Q: The target is a cysteine peptidase of the peptidase M15 family.

Target sequence: MTLGENQEAFMRDVEKLLIYLHINGYYVRGGELERTQAQQEIYYNTGKSKTMQSNHLKRCAIDLHIFKNGVWLQSKQDLQEIGNYWESLNSLNRWGGNFTSFLDTPHFERNC

Starting minibinder sequence: MKAFPEDFYYTDEKGNTRDVTIFVGVKVENGRKTYKSLVLVQNLTSGESRVLDLEEARRFLKGTEGEKIFEYKLRRLFNRAREVR

Co-folded model of the target and the binder:
């Protein structure tokens, strides 16, 4: 599968996720989609990222800030059902709330 | 509101793969249930995406390989939604 095909499949899953969030009564604000190599180097050098191989570099990851009833939901517990849905859409889909070395609950990716 | 998704694929008469996602939501207030449904149809060949209500989805799927699958999954979703509270 080409990078472009992975990016398109990722965005089709994002469409499903956004509809799921809206019908379940969540508000959503977009965070980072594409991260440039220069931005990734800054994140790596300052400890904000543990890798130089982020799926944000490939446009196969997006940060979503999710709210309900006026509250910004940030904990793994509050977002676990949403992360479960995301990961059910494809075997390559990973939600950052399930990362073992670093908790990243706004992060939704296709690990391609 | 609590919503449940189901999806399936079918091949249309032109050979396009279509991805259909059904959402059925239920809201319970004072013992009363209100339902909301919508259907997302993605054409994986063309990139076209459409959001339909149930009536539109039935018309869209009529006579296709997706028609029976749609009704089966829709029934499952409403059964799940009825179990909420």
């Amino acid at each position: 599968m080409t990078l472009g095909e992975n990016q398109e499949a990722f965005m089709r899953d994002v469409e499903k996720l956004l509809i799921y969030l809206h019908i379940n009564g969540y508000y959503v604000r977009g965070g980072e989609l594409e991260r440039t190599q220069a931005q990734q180097e800054i994140y790596y050098n300052t400890g904000k990222s543990k890798t130089m191989q982020s799926n944000h570099l490939k446009r196969c990851a997006i940060d979503l800030h999710i709210f309900k009833n006026g509250v910004w939901l940030q904990s793994k517990q509050d977002l676990q059902e949403i992360g479960n849905y995301w990961e059910s859409l494809n075997s390559l889909n990973r939600w950052g709330g399930n990362f073992t070395s670093f908790l990243d609950t706004p992060h939704f990716e296709r690990n391609c | 509101m609590k919503a449940f998704p189901e999806d399936f694929y079918y091949t249309d008469e032109k050979g396009n793969t279509r991805d259909v996602t059904i959402f059925v939501g239920v809201k319970v207030e004072n013992g009363r249930k209100t339902y909301k449904s919508l259907v997302l149809v993605q054409n994986l060949t063309s990139g076209e995406s459409r959001v339909l209500d149930l009536e539109e989805a039935r018309r869209f799927l009529k006579g296709t390989e997706g028609e029976k699958i749609f009704e089966y999954k829709l029934r499952r979703l409403f059964n799940r939604a009825r179990e909420v509270r």

A: Every structure and effect on binding described here comes from computational prediction, not from measurement.

Q: The first candidate is V51Y, on binder strand 4, where valine just grazes target I19. How does it fare?

A: It scores far below the starting design, which remains the baseline. The binder can no longer be placed reliably on the target. Perhaps an aromatic ring is too bulky for this spot.

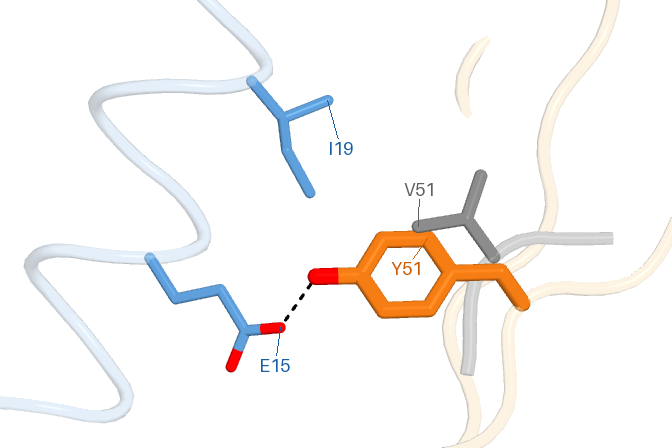
V51Y near target E15 and I19, with the old side chain in gray, the new one in orange and target residues in blue. Each close-up shows one of several predicted models, with close polar atoms joined by dashes; the text counts only contacts that most of the models share.

Q: What about T21Q? This strand 2 threonine lightly contacts target K16 and Y85.

A: The edit is predicted to weaken binding greatly, and the binding geometry becomes uncertain. Threonine's short, branched side chain suits a strand, and the longer glutamine may fit poorly so near the target.

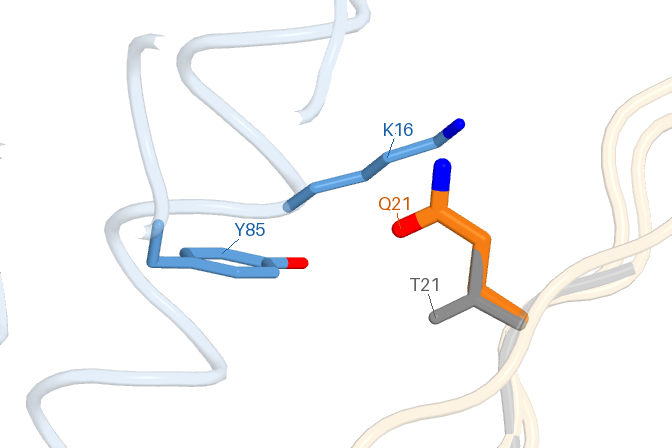
T21Q overlaid on the baseline's pose, with target K16 and Y85.

Q: Binder D7, on strand 1, forms a salt bridge with target K16. What does D7S do?

A: It is predicted to strengthen binding, so D7S joins the baseline. Serine gives up the salt bridge and only brushes K16, so the contacts don't explain the gain. That ion pair may be dispensable because binder D19 also pairs with the lysine.

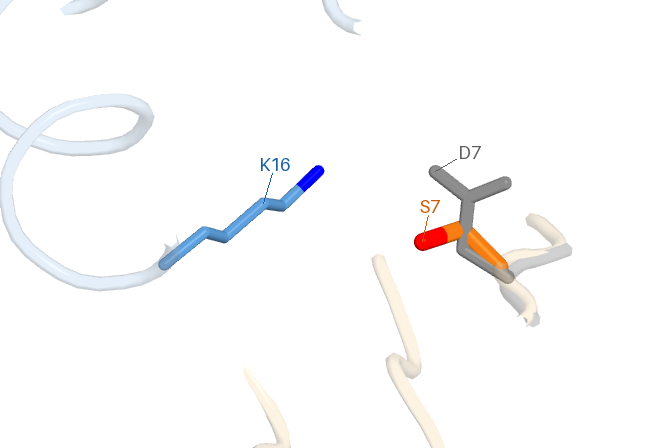
D7S beside target K16.

Q: And L38F, on strand 3, where leucine rests against target I23?

A: This is computed to be highly unfavorable. No dependable arrangement of the complex emerges. Both side chains are hydrophobic, which suggests that leucine's size and shape matter here.

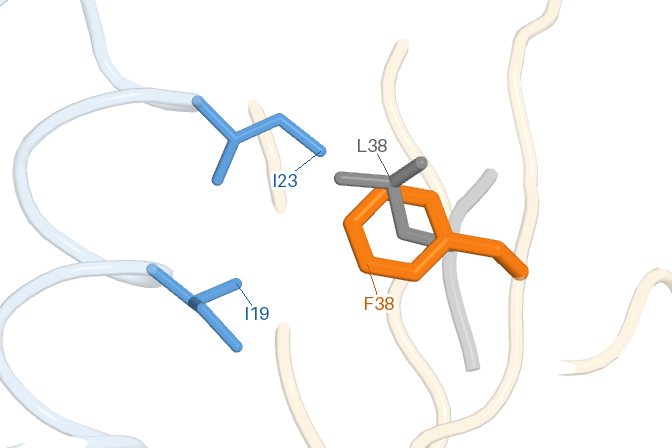
L38F with target I19 and I23.

Q: Next is F23D+L40H+S49E. Binder F23 lies against target I19, Y20 and I23, binder L40 meets target E15, K16 and I19, and binder S49 hydrogen-bonds to E15. What happens?

A: The candidate is expected to be a much weaker binder than the baseline, and its placement is unresolved. Polar groups probably suit the hydrophobic patch poorly, and the new glutamate could repel target E15, but the effects can't be separated.

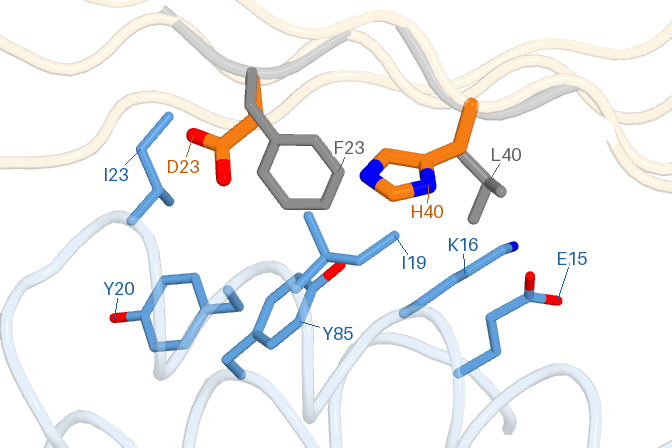
F23D and L40H overlaid on the baseline's pose, with target E15, K16, I19, Y20, I23 and Y85.

Q: On strand 1, binder P5 nestles against target Y20 and Y85. How does P5Q compare?

A: It scores far below the baseline, with no trustworthy binding mode. Proline rings often stack well against aromatic rings, and proline also restrains the backbone. A flexible, polar glutamine plausibly loses both benefits.

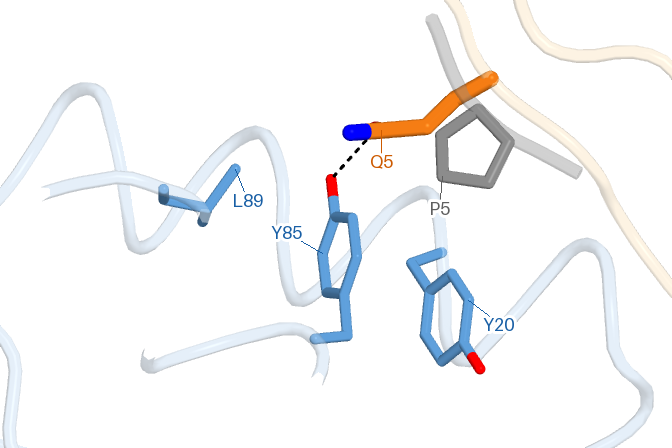
P5Q with target Y20, Y85 and L89.

Q: What of F23A+Q42D+L44F? Binder F23 covers target I19, Y20 and I23. Binder Q42, on strand 3, lies along target R12 and hydrogen-bonds to its backbone and to target E15. Binder L44, in a loop, also leans on R12.

A: Together they are predicted to impair binding severely. The new contacts can't be assigned with confidence. Alanine removes a broad hydrophobic surface and aspartate brings negative charge near target E15, though any of the edits could contribute.

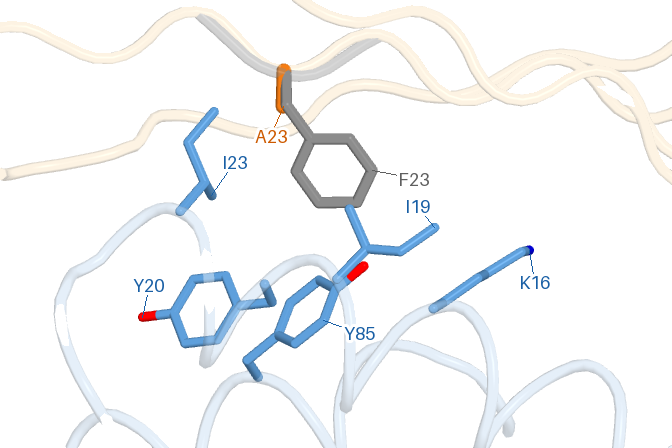
F23A overlaid on the baseline's pose, with target K16, I19, Y20, I23 and Y85.

Q: P5A+S7T+Q42T changes the proline against target Y20 and Y85, the serine skimming target K16, and the glutamine bonded to target R12 and E15. What is the result?

A: The combination is computed to be strongly unfavorable, and the binder's position is left in doubt. Alanine offers the tyrosines less surface, and threonine may be too short for glutamine's hydrogen bonds. Neither explanation is tested on its own.

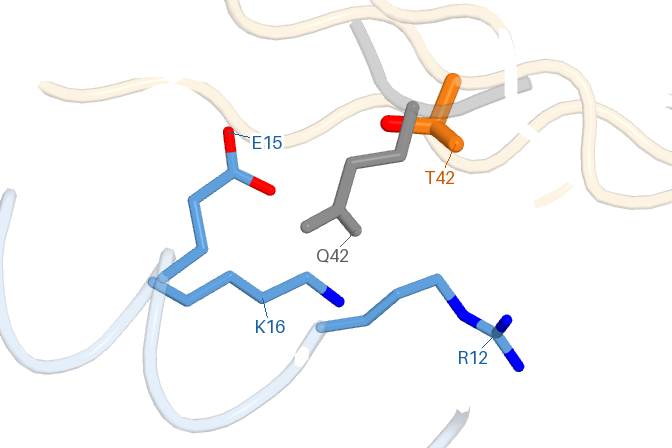
Q42T with target R12, E15 and K16.

Q: How about T11I+E55D+T64S? These sit on binder strand 1, helix 1 and a loop, respectively, and none is in consistent contact with the target.

A: This candidate scores above the baseline, and all three edits are carried forward alongside D7S. The new residues make no lasting target contact either, so the interface offers no explanation. An effect on the binder's own fold is possible.

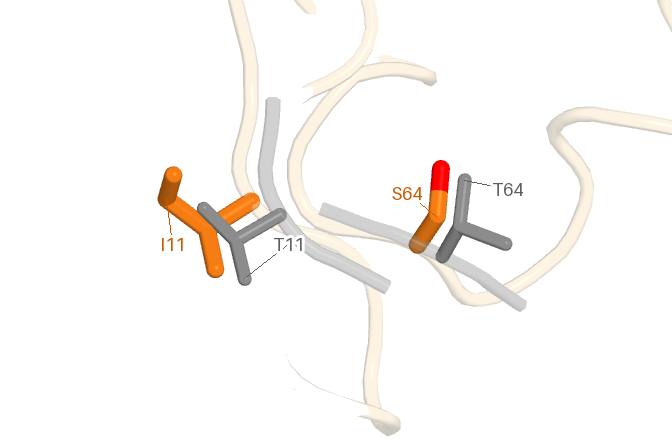
T11I and T64S, with no target residue close enough to be drawn.

Q: Consider L40F+Q42L+S49T. The leucine contacts target E15, K16 and I19, the glutamine bonds to target R12 and E15, and the serine, on strand 4, also bonds to E15.

A: These edits are predicted to weaken binding sharply, leaving no well-defined complex. Leucine's side chain cannot make glutamine's hydrogen bonds, and the added bulk at the other positions may crowd the target helix. Each edit's share is unknown.

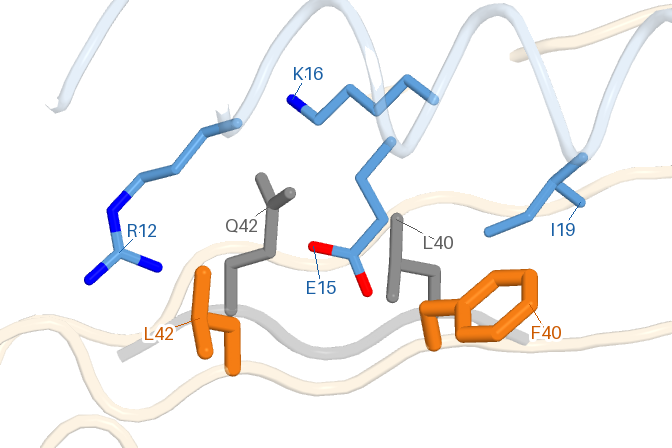
L40F and Q42L with target R12, E15, K16 and I19.

Q: And A3V+P5A+L40A? Binder A3, on strand 1, touches target I23 and makes a backbone hydrogen bond to target N24. The proline meets target Y20 and Y85, and the leucine target E15, K16 and I19.

A: The result is expected to be a far weaker binder. Where it would sit is unclear. The alanines probably strip away useful hydrophobic surface, and valine might crowd the close backbone approach, but no single edit can be blamed.

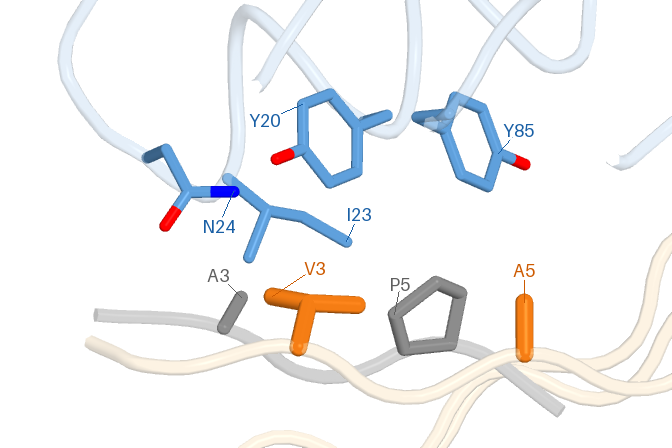
A3V and P5A with target Y20, I23, N24 and Y85.

Q: Binder D19, on strand 2, has a salt bridge to target K16. What follows from D19N?

A: It is computed to be very unfavorable, and the docking becomes unreliable. Asparagine is about the same size as aspartate but neutral, which points to the charge as important. With D7S already present, the edit removes the binder's remaining salt bridge to that lysine.

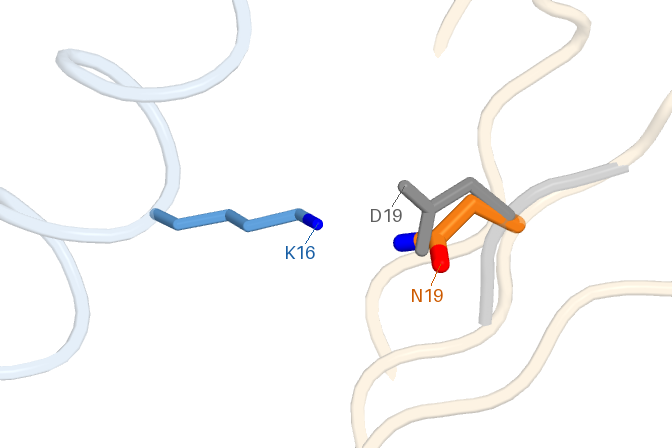
D19N overlaid on the baseline's pose, with target K16.

Q: What does L38A do, at the leucine that rests against target I23?

A: It scores far below the baseline. Alanine makes only glancing contact with target I19 and I23, and a new contact between binder F23 and target K16 doesn't compensate. Since phenylalanine also fares badly, this position seems to need a side chain of leucine's size and shape.

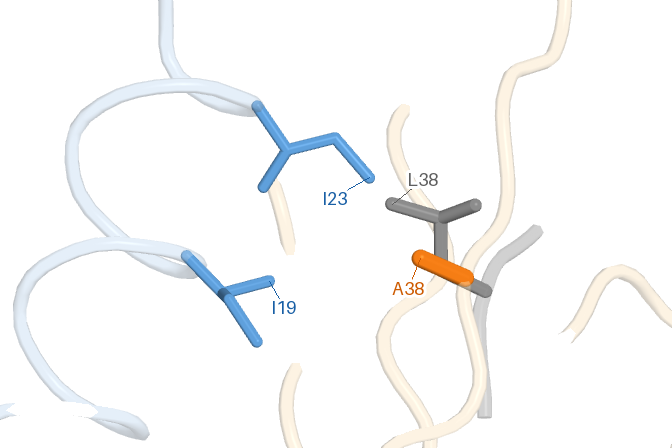
L38A with target I19 and I23.

Q: What about F23R alone, replacing the strand 2 ring that lies on target I19, Y20 and I23?

A: It is predicted to impair binding heavily, with no settled orientation on the target. A charged, flexible arginine is probably a poor match for this nonpolar patch. That agrees with the candidates containing F23D and F23A, although those carry other edits too.

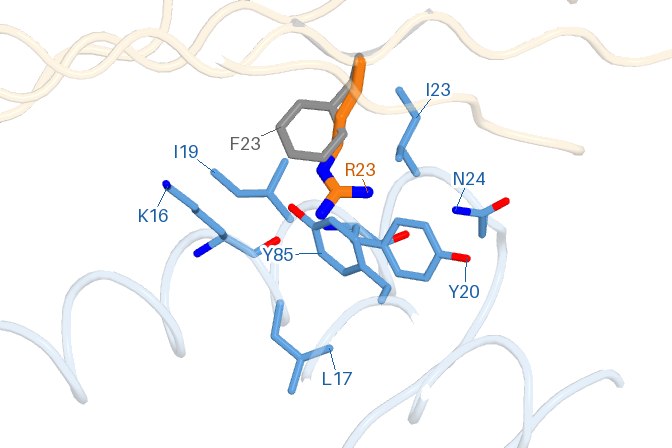
F23R overlaid on the baseline's pose, among target residues including I19, Y20 and I23.

Q: And L44F by itself, at the loop leucine that leans on target R12?

A: This candidate is expected to be a much weaker binder than the baseline. Phenylalanine still lies against R12, so the contacts don't account for the drop. The rigid ring may simply fit less well than leucine.

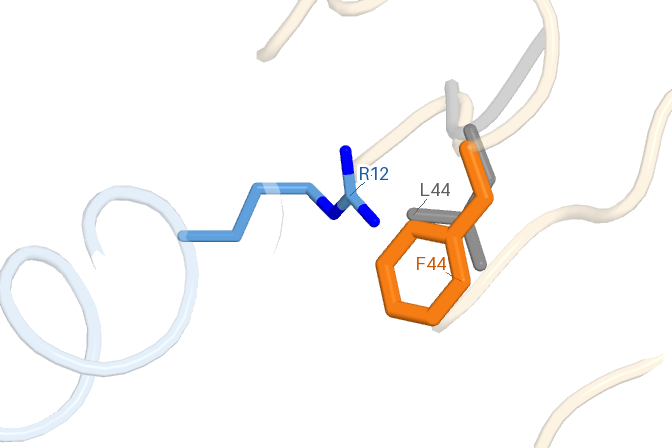
L44F beside target R12.

Q: In R18I+S37A+Q42S, binder R18 on strand 2 and S37 on strand 3 have no regular target partner, while the glutamine engages target R12 and E15. How does it do?

A: It scores far below the baseline. None of the new residues holds a stable contact with the target, so the glutamine's interactions are gone. Serine's short reach at position 42 is the likeliest cause, though the other edits can't be excluded.

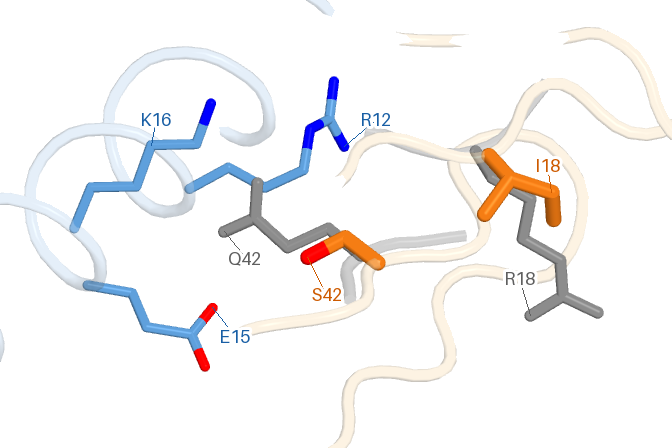
Q42S and R18I with target R12, E15 and K16.

Q: What about R18L+K27E+E65K? The first two are on binder strand 2 and the third is in a loop, all without persistent target contact.

A: The set is predicted to improve binding and becomes part of the baseline. The edited residues still don't engage the target, but binder Q42 gains a contact with target K16. A subtle shift in how the binder sits could be responsible, with no way to credit one edit.

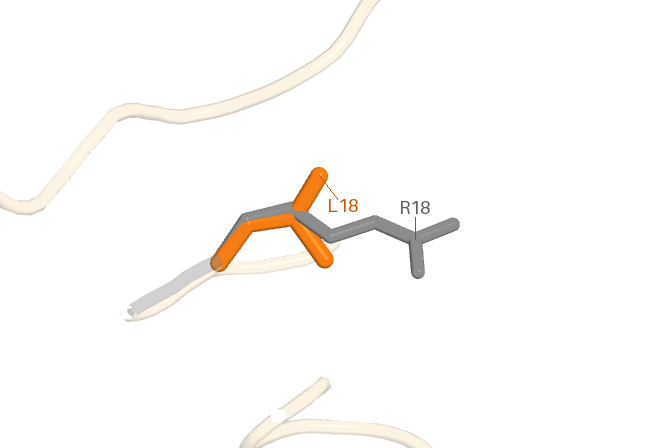
R18L, with no target residue close enough to be drawn.

Q: How does V51W fare, at the valine that grazes target I19?

A: It is computed to be strongly unfavorable. Tryptophan makes fuller contact with I19, but binder L40 loses its contact with target K16. As with tyrosine, a large ring here may disturb the neighboring fit.

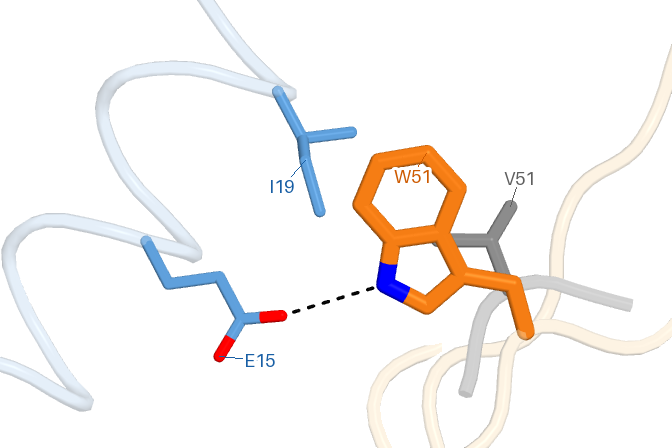
V51W with target E15 and I19.

Q: Which design is best overall?

A: The one carrying D7S+T11I+R18L+K27E+E55D+T64S+E65K. It is expected to be a much stronger binder than the starting design, and its interface is predicted with confidence.

Final sequence: MKAFPESFYYIDEKGNTLDVTIFVGVEVENGRKTYKSLVLVQNLTSGESRVLDLDEARRFLKGSKGEKIFEYKLRRLFNRAREVR

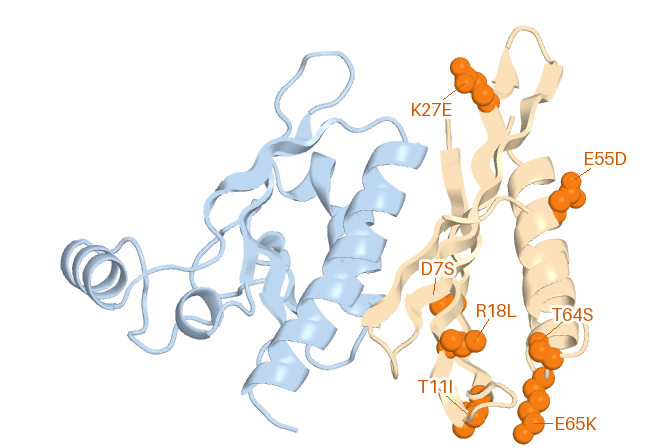
The whole final complex, with the target in pale blue, the binder in pale orange and side chains that differ from the start as orange spheres.

Q: What does this target want from a binder?

A: The predictions favor strands that lay closely fitted nonpolar side chains across the target's helices. Binder F23 covers target I19, Y20 and I23, binder L38 meets I23, and binder L40 spans target E15, K16 and I19. Binder P5 sits against target Y20 and Y85, while the binder's small A3 touches I23 and makes a backbone hydrogen bond to target N24.

Around that patch, they favor matched polar partners: a negative charge at binder D19 for target K16, and a glutamine at binder position 42 long enough to hydrogen-bond to target E15 and the backbone of target R12. Binder L44 also rests on that arginine. The best design keeps binder S49 bonded to E15 and binder K2 paired with target E81, though neither is tested alone.

The predictions disfavor aromatic rings at binder positions 38, 44 and 51, alanine at 38, arginine at 23, glutamine at 5 or 21, and loss of the charge at 19. Every candidate that replaces binder L40 or Q42 also scores far lower, always with other edits present. What they favor is preserving the fitted center and making changes at its margin or away from the interface.